Nanobody designs against 4-oxalocrotonate tautomerase

Target, from Gammaproteobacteria: MADLLAWIKSREEIVIMPKLDLTLNTQLPEEEVKKVVTELTSLTQVLLGKDPKVTRIHIYQNRSQCFVNAAYINESSVFDLVIYITKGTNTEEQKAQWLLATYQFLSEVLGGRGSQQPNYISIFELDARNWGYNGLSQYTRNH

Starting nanobody, numbered sequentially along the chain: QVQLQESGGGLVQAGGSLRLSCAASGNTSNIVRMGWYRQAPGKEREFVAAIILNILITYADSVKGRFTISRDNAKNTVYLQMNSLKPEDTAVYYCASRWTRYWGQGTQVTVSS

Predicted starting complex, target first:
Amino acid sequence: MADLLAWIKSREEIVIMPKLDLTLNTQLPEEEVKKVVTELTSLTQVLLGKDPKVTRIHIYQNRSQCFVNAAYINESSVFDLVIYITKGTNTEEQKAQWLLATYQFLSEVLGGRGSQQPNYISIFELDARNWGYNGLSQYTRNH
Amino acid sequence: QVQLQESGGGLVQAGGSLRLSCAASGNTSNIVRMGWYRQAPGKEREFVAAIILNILITYADSVKGRFTISRDNAKNTVYLQMNSLKPEDTAVYYCASRWTRYWGQGTQVTVSS
Repeated sequence: MADLLAWIKSREEIVIMPKLDLTLNTQLPEEEVKKVVTELTSLTQVLLGKDPKVTRIHIYQNRSQCFVNAAYINESSVFDLVIYITKGTNTEEQKAQWLLATYQFLSEVLGGRGSQQPNYISIFELDARNWGYNGLSQYTRNH
Repeated sequence: QVQLQESGGGLVQAGGSLRLSCAASGNTSNIVRMGWYRQAPGKEREFVAAIILNILITYADSVKGRFTISRDNAKNTVYLQMNSLKPEDTAVYYCASRWTRYWGQGTQVTVSS
């Protein structure tokens, strides 16, 4: 009985694993990439309550091409950030704060060559049964 | 587009306290991060403290436990309460916004022993 209760409590504190994809049309130096992933991890932890030990970030910066109205954008930096989270694990206020904070941070990283094009940041909320890792859904892992 | 003005600097004896203020004006909607930096004579500017959305607060190791950053969103003002001041805290203190994109003019803090 006590071991089951302890297991239930530890499960209730487990934060659903998020995934971030950051796409850039430019190449950042290695030290700037480290700064970016460190700050994005911190913002995701504090504003969305996600465990940094399981927060995965993929950076796509080599060979990216960006077109607007079928015209190549080469003279300025743009970024696109997507996060994948489980539906229902974050409030609207948490999501709004995360969108604002990540935008302002990424704008600082790309300052000096900023684009007049929009920089998209998207929150992709997935039903716990519809995504997961290593062959199991998020729902299965928490039930 | 954001103007920052620091105030509250001055001369104080070691062990004393000061409270710095930084008022933001201009396009102040959606200011996410406000921070304090300092520059001592002959040294590079260094991070002191930052506050993000009144939620995430960070301090340099050299000031932890002595300095407290806070923010009044209604006044668009950030504060740095500096306690237990030491001579090595002597520097020009700068306010920064949008991480390090906008800077104030600085306010001198001098701590005498």

All structures and outcomes here were computed, and none was confirmed by experiment.

1. The first candidate made the replacements L53F and R98N in the starting nanobody. Leu53 in CDR2 had packed against the target's Leu47 and Gln97, while Arg98 in CDR3 had only grazed target Tyr103, Gln104 and Glu108. The pair made the binder stickier in the prediction, and this design became the baseline. Phe53 kept the same partners, Asn98 settled against Gln104, and binder Asn30 lost touch with target Leu100. The larger ring may have covered Leu47 more fully, but either replacement could have supplied the gain.

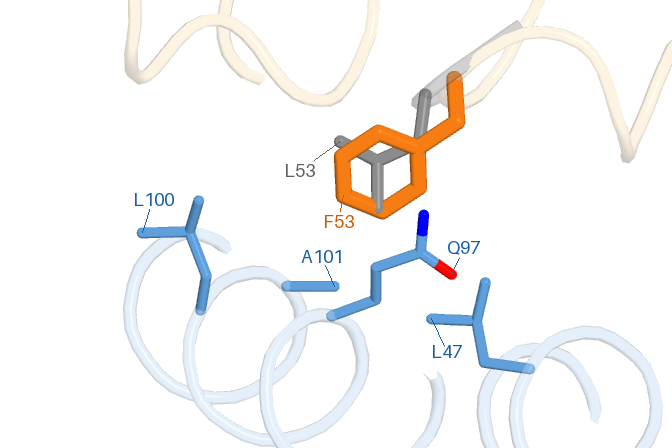
L53F near target Leu47, Gln97, Leu100 and Ala101, with the old side chain gray, the new one orange and the target's residues blue. Here and below, any dashes link polar atoms that lie close in one sampled model; the discussion ignores those that don't recur across predictions.

2. F53H and I55K both fell in CDR2, where Phe53 had rested on target Leu47 and Gln97, and Ile55 on target Val46. The interface was predicted to bind about the same, and the baseline stayed. His53 made only faint contact with its two partners, Lys55 lay against Val46, and binder Asn30 regained target Leu100. A smaller, more polar ring probably suited Leu47 less well, so opposing effects may have cancelled.

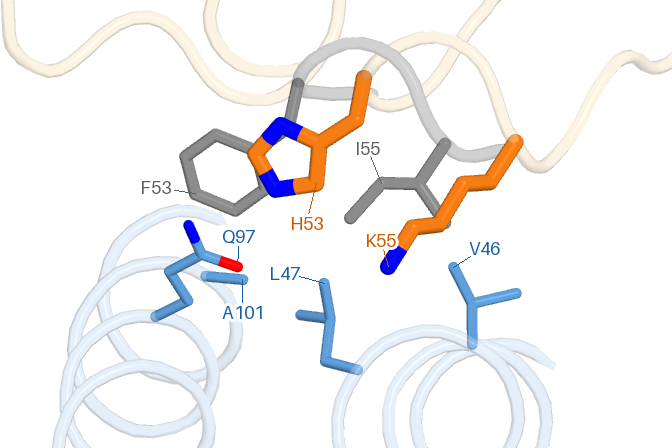
F53H and I55K with target Val46, Leu47, Gln97 and Ala101.

3. Next came W99T and R101F in CDR3. Trp99 had hydrogen-bonded to target Glu39 and packed against it, Leu43, Ala101, Gln104 and Phe105. Arg101 had leaned on the target's like-charged Arg113. Predicted affinity fell sharply, and the baseline was kept. The model could no longer place the binder with confidence. Threonine could hardly span the surface that the indole had covered, although the replacement at 101 may also have contributed.

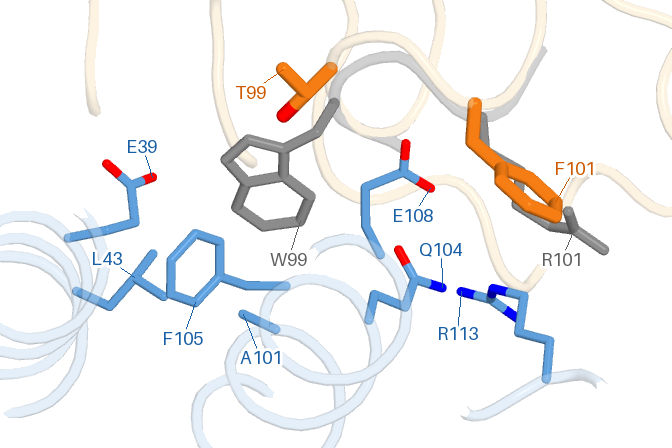
W99T and R101F laid onto the baseline pose, with target Glu39, Leu43, Ala101, Gln104, Phe105, Glu108 and Arg113.

4. F53G removed the binder ring that sat on target Leu47 and Gln97. The computed verdict was a large loss, and the candidate was dropped. No reliable binding arrangement emerged. Glycine probably left Leu47 uncovered and may also have loosened CDR2.

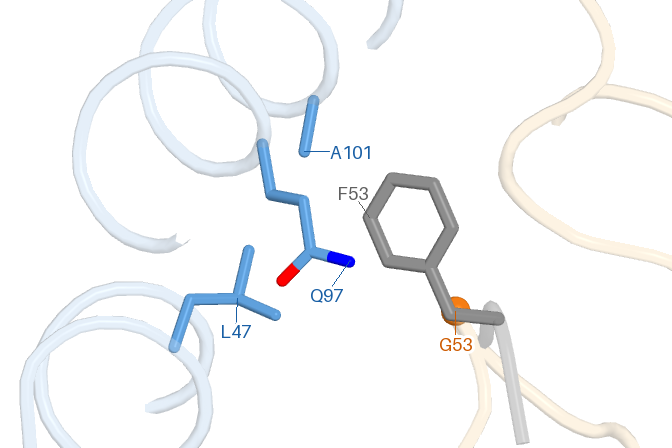
F53G laid onto the baseline pose, with target Leu47, Gln97 and Ala101.

5. F53Y added a hydroxyl to the ring beside target Leu47 and Gln97, while W99T shortened the binder residue that reached from target Glu39 to Phe105. Together they left the modelled binder far less sticky, so neither was kept. Its position on the target became uncertain. Losing the indole was the likelier cause, since tyrosine preserved the ring at 53, but the two were not separated.

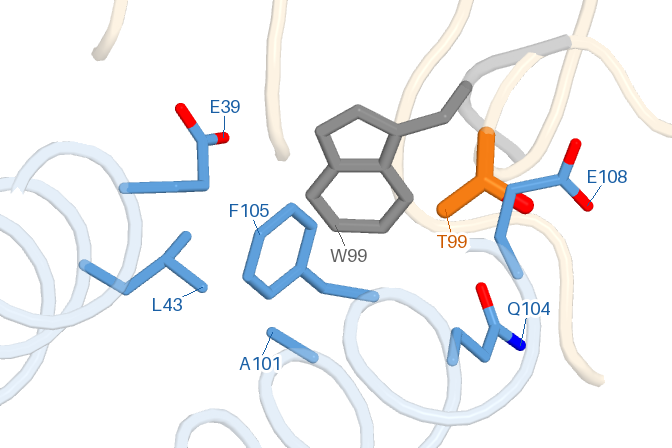
W99T laid onto the baseline pose, with target Glu39, Leu43, Ala101, Gln104, Phe105 and Glu108.

6. I52A trimmed a CDR2 residue that had only brushed target Glu39 and Leu43. This interface was predicted to bind much worse, and the baseline stood. The complex had no dependable pose. Such light contacts did not explain the result; the branched side chain may have supported the loop or the binder residues around it.

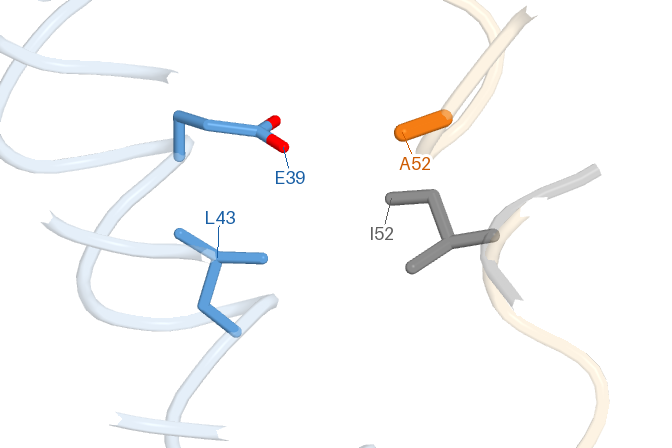
I52A beside target Glu39 and Leu43.

7. This candidate combined N30F in CDR1 with T100I in CDR3. Asn30 had hydrogen-bonded through its backbone to target Gln104, and Thr100 had hydrogen-bonded to target Glu108. Expected affinity was lowered, and both replacements were set aside. Phe30 kept the backbone bond and added packing on target Leu100, while Ile100 touched Glu108 without bonding to it. A hydrophobic group against a carboxylate may have been costly, though Phe30 could not be ruled out.

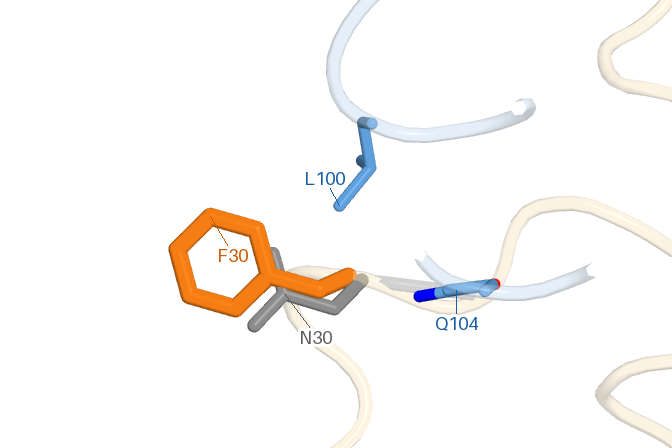
N30F with target Leu100 and Gln104.

8. R101V took away the binder arginine that lay against target Arg113, positive charge beside positive charge. The prediction was a heavy loss, leaving the baseline in place. The binder found no convincing position. Removing the like charge was evidently not enough, perhaps because valine was too short to reproduce arginine's packing on Arg113.

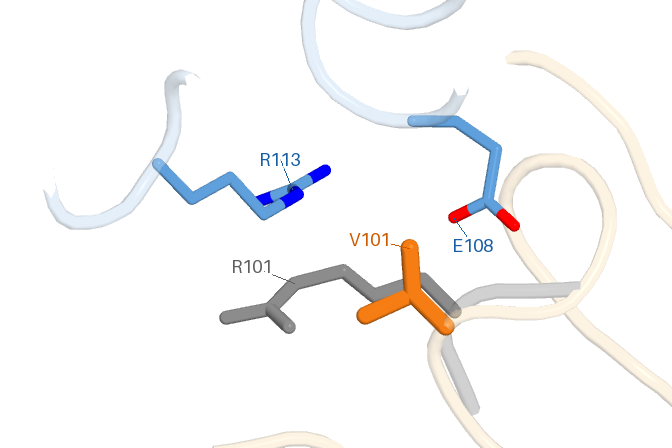
R101V near target Glu108 and Arg113.

9. F53I and W99E replaced two binder aromatics, the first lying on target Leu47 and Gln97, the second on the patch around target Leu43, Ala101 and Phe105. They rendered the binder much less sticky in the model and were discarded. No trustworthy complex was obtained. Glutamate would have brought a charge to a largely hydrophobic patch flanked by the target's acidic Glu39 and Glu108, but the share due to Ile53 was unknown.

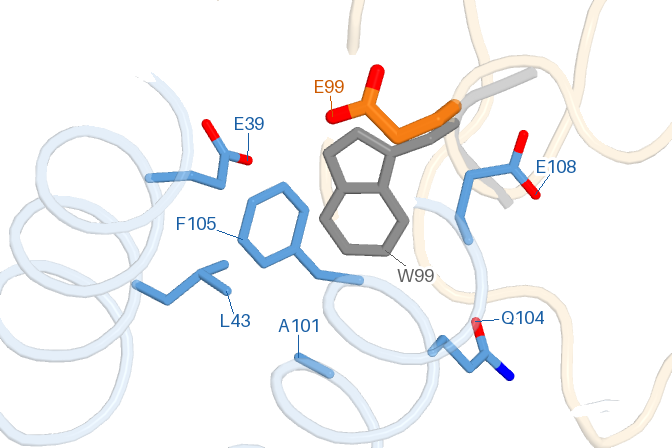
W99E laid onto the baseline pose, with target Glu39, Leu43, Ala101, Gln104, Phe105 and Glu108.

10. F53A and W99V put small hydrophobic residues at the same positions, in place of the rings on target Leu47 and on target Leu43 and Phe105. Binding was computed to be far worse, and the baseline was unchanged. The docking was again unresolved. Hydrophobic character without bulk seemed insufficient at one or both sites.

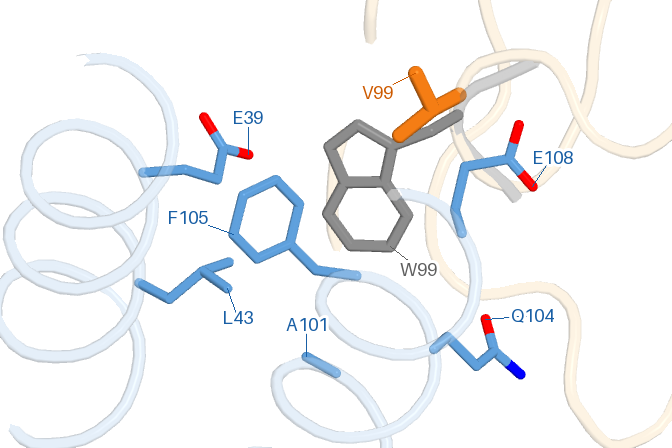
W99V laid onto the baseline pose, with target Glu39, Leu43, Ala101, Gln104, Phe105 and Glu108.

11. I52K introduced a long, charged side chain where the binder's isoleucine had lightly touched target Glu39 and Leu43. Predicted affinity dropped steeply, and the replacement was not retained. The model settled on no clear pose, despite the chance of a salt bridge to Glu39. Together with I52A, this suggested that the position needed a branched hydrophobic residue.

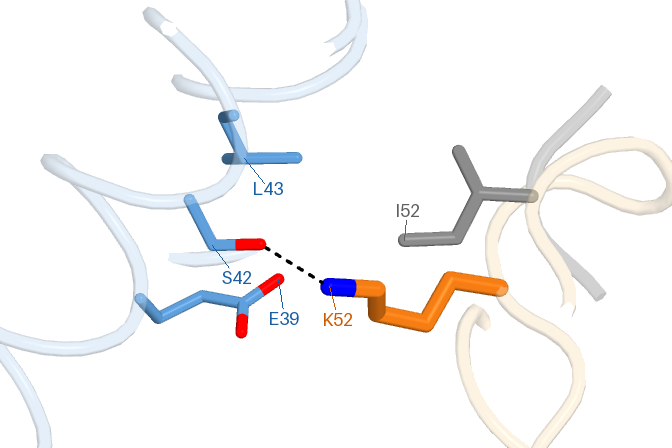
I52K near target Glu39, Ser42 and Leu43.

12. I55K was tried alone, replacing the binder isoleucine that packed on target Val46. The computed verdict was a gain, and this became the baseline. Lys55 traded Val46 for a hydrogen bond to target Gln97, and binder Asn30 recovered its contact with target Leu100. Lysine's reach and terminal amine probably suited the glutamine's amide. The result also implied that His53 had cancelled the benefit in candidate 2, where this bond was absent.

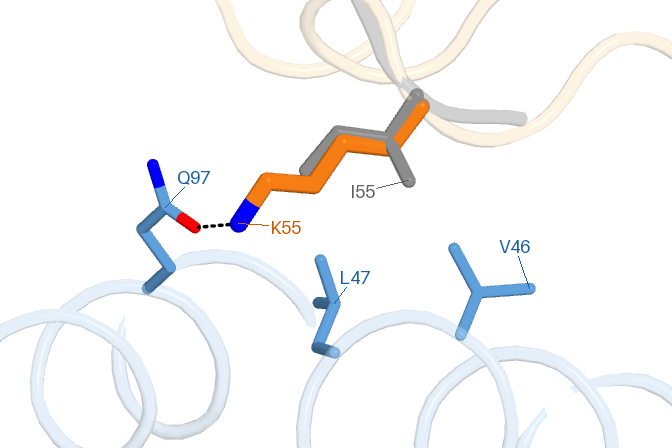
I55K with target Val46, Leu47 and Gln97.

13. F53L restored the starting residue in place of the ring on target Leu47 and Gln97, and R101I replaced the binder arginine against target Arg113. The pair was predicted to make the binder far less sticky and was not carried forward. No credible placement remained. Leu53 had supported a pose in the starting design, so suspicion fell mainly on Ile101, which was branched like the valine in candidate 8.

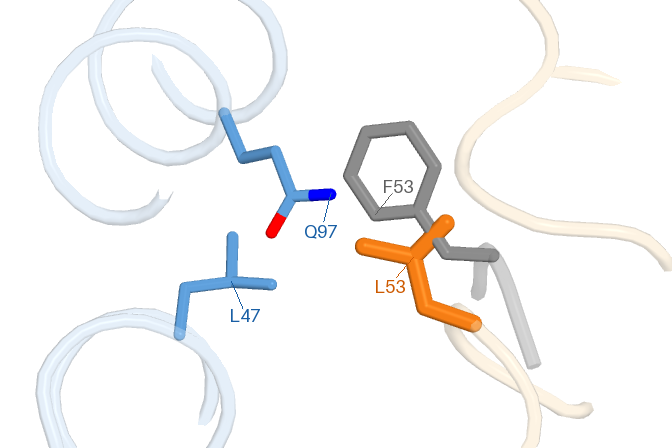
F53L with target Leu47 and Gln97.

14. T100G removed the CDR3 side chain at the position hydrogen-bonded to target Glu108. The modelled interface bound about as well as before, so the baseline kept Thr100. Gly100 scarcely reached Glu108. Binder Asn98 gained a hydrogen bond to target Gln104, while Asn30 lost its backbone bond to that residue and Trp99 lost contact with target Ala101. The threonine's bond appeared dispensable or compensated, so its loss alone probably did not explain candidate 7.

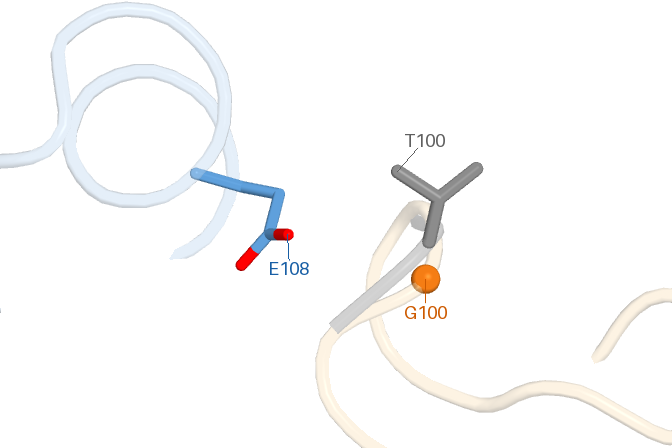
T100G beside target Glu108.

15. I52V shortened the binder residue now packing on target Leu43, and R101W replaced the arginine against target Arg113. Predicted affinity was raised, and both were kept. Val52 still met Leu43. Trp101 packed on target Tyr103, Gln104 and Arg113, and its backbone hydrogen-bonded to Arg113. Binder Leu56 also gained contact with target Ser42, and Thr100 added a backbone bond to target Glu108. A broad, neutral indole plausibly removed the repulsion while extending the packing, though neither replacement was tested alone.

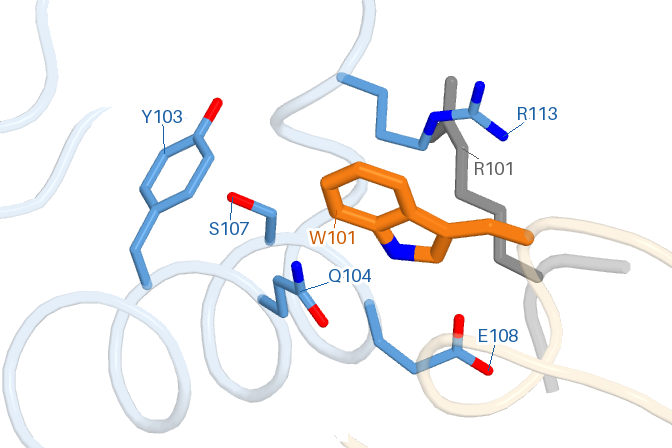
R101W with target Tyr103, Gln104, Ser107, Glu108 and Arg113.

Candidate 15 was the best design overall. It carried I52V, L53F, I55K, R98N and R101W, and was predicted to bind far better than the starting nanobody, with a confidently modelled interface.

Final sequence: QVQLQESGGGLVQAGGSLRLSCAASGNTSNIVRMGWYRQAPGKEREFVAAIVFNKLITYADSVKGRFTISRDNAKNTVYLQMNSLKPEDTAVYYCASNWTWYWGQGTQVTVSS

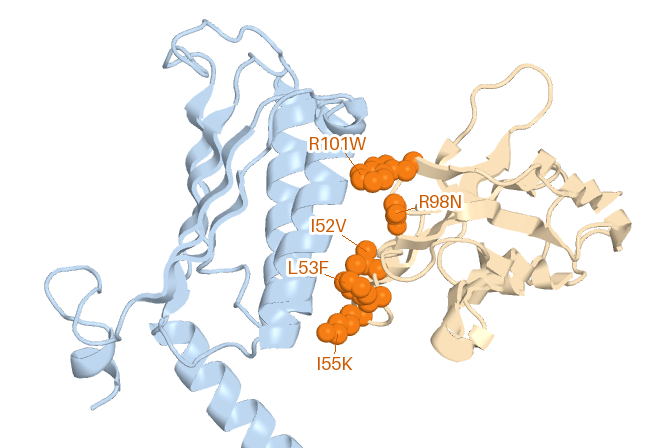
The whole final complex, with the target pale blue, the binder pale orange and the side chains that differ from the start as orange spheres.

On this helical face of the target, the predictions favored large aromatics at three binder positions: Phe53 on Leu47 and Gln97, Trp99 across Leu43, Ala101, Gln104, Phe105 and Glu108, and Trp101 against Tyr103, Gln104 and Arg113. Every candidate lacking Trp99 fared much worse, although each also carried another replacement. The predictions further favored isoleucine or valine at binder position 52, beside target Leu43, and lysine at 55, reaching target Gln97. Binder Val32 on target Leu100, Ala101 and Gln104, and binder Leu56 on target Ser42 and Val46, added hydrophobic packing but were never varied. Binder Asn30 and Asn98 met target Gln104, and position 100 accepted threonine or glycine beside target Glu108. The computed results argued against alanine or lysine at 52, glycine or histidine at 53, small or acidic residues at 99, branched aliphatic residues at 101, and the combination of Phe30 with Ile100.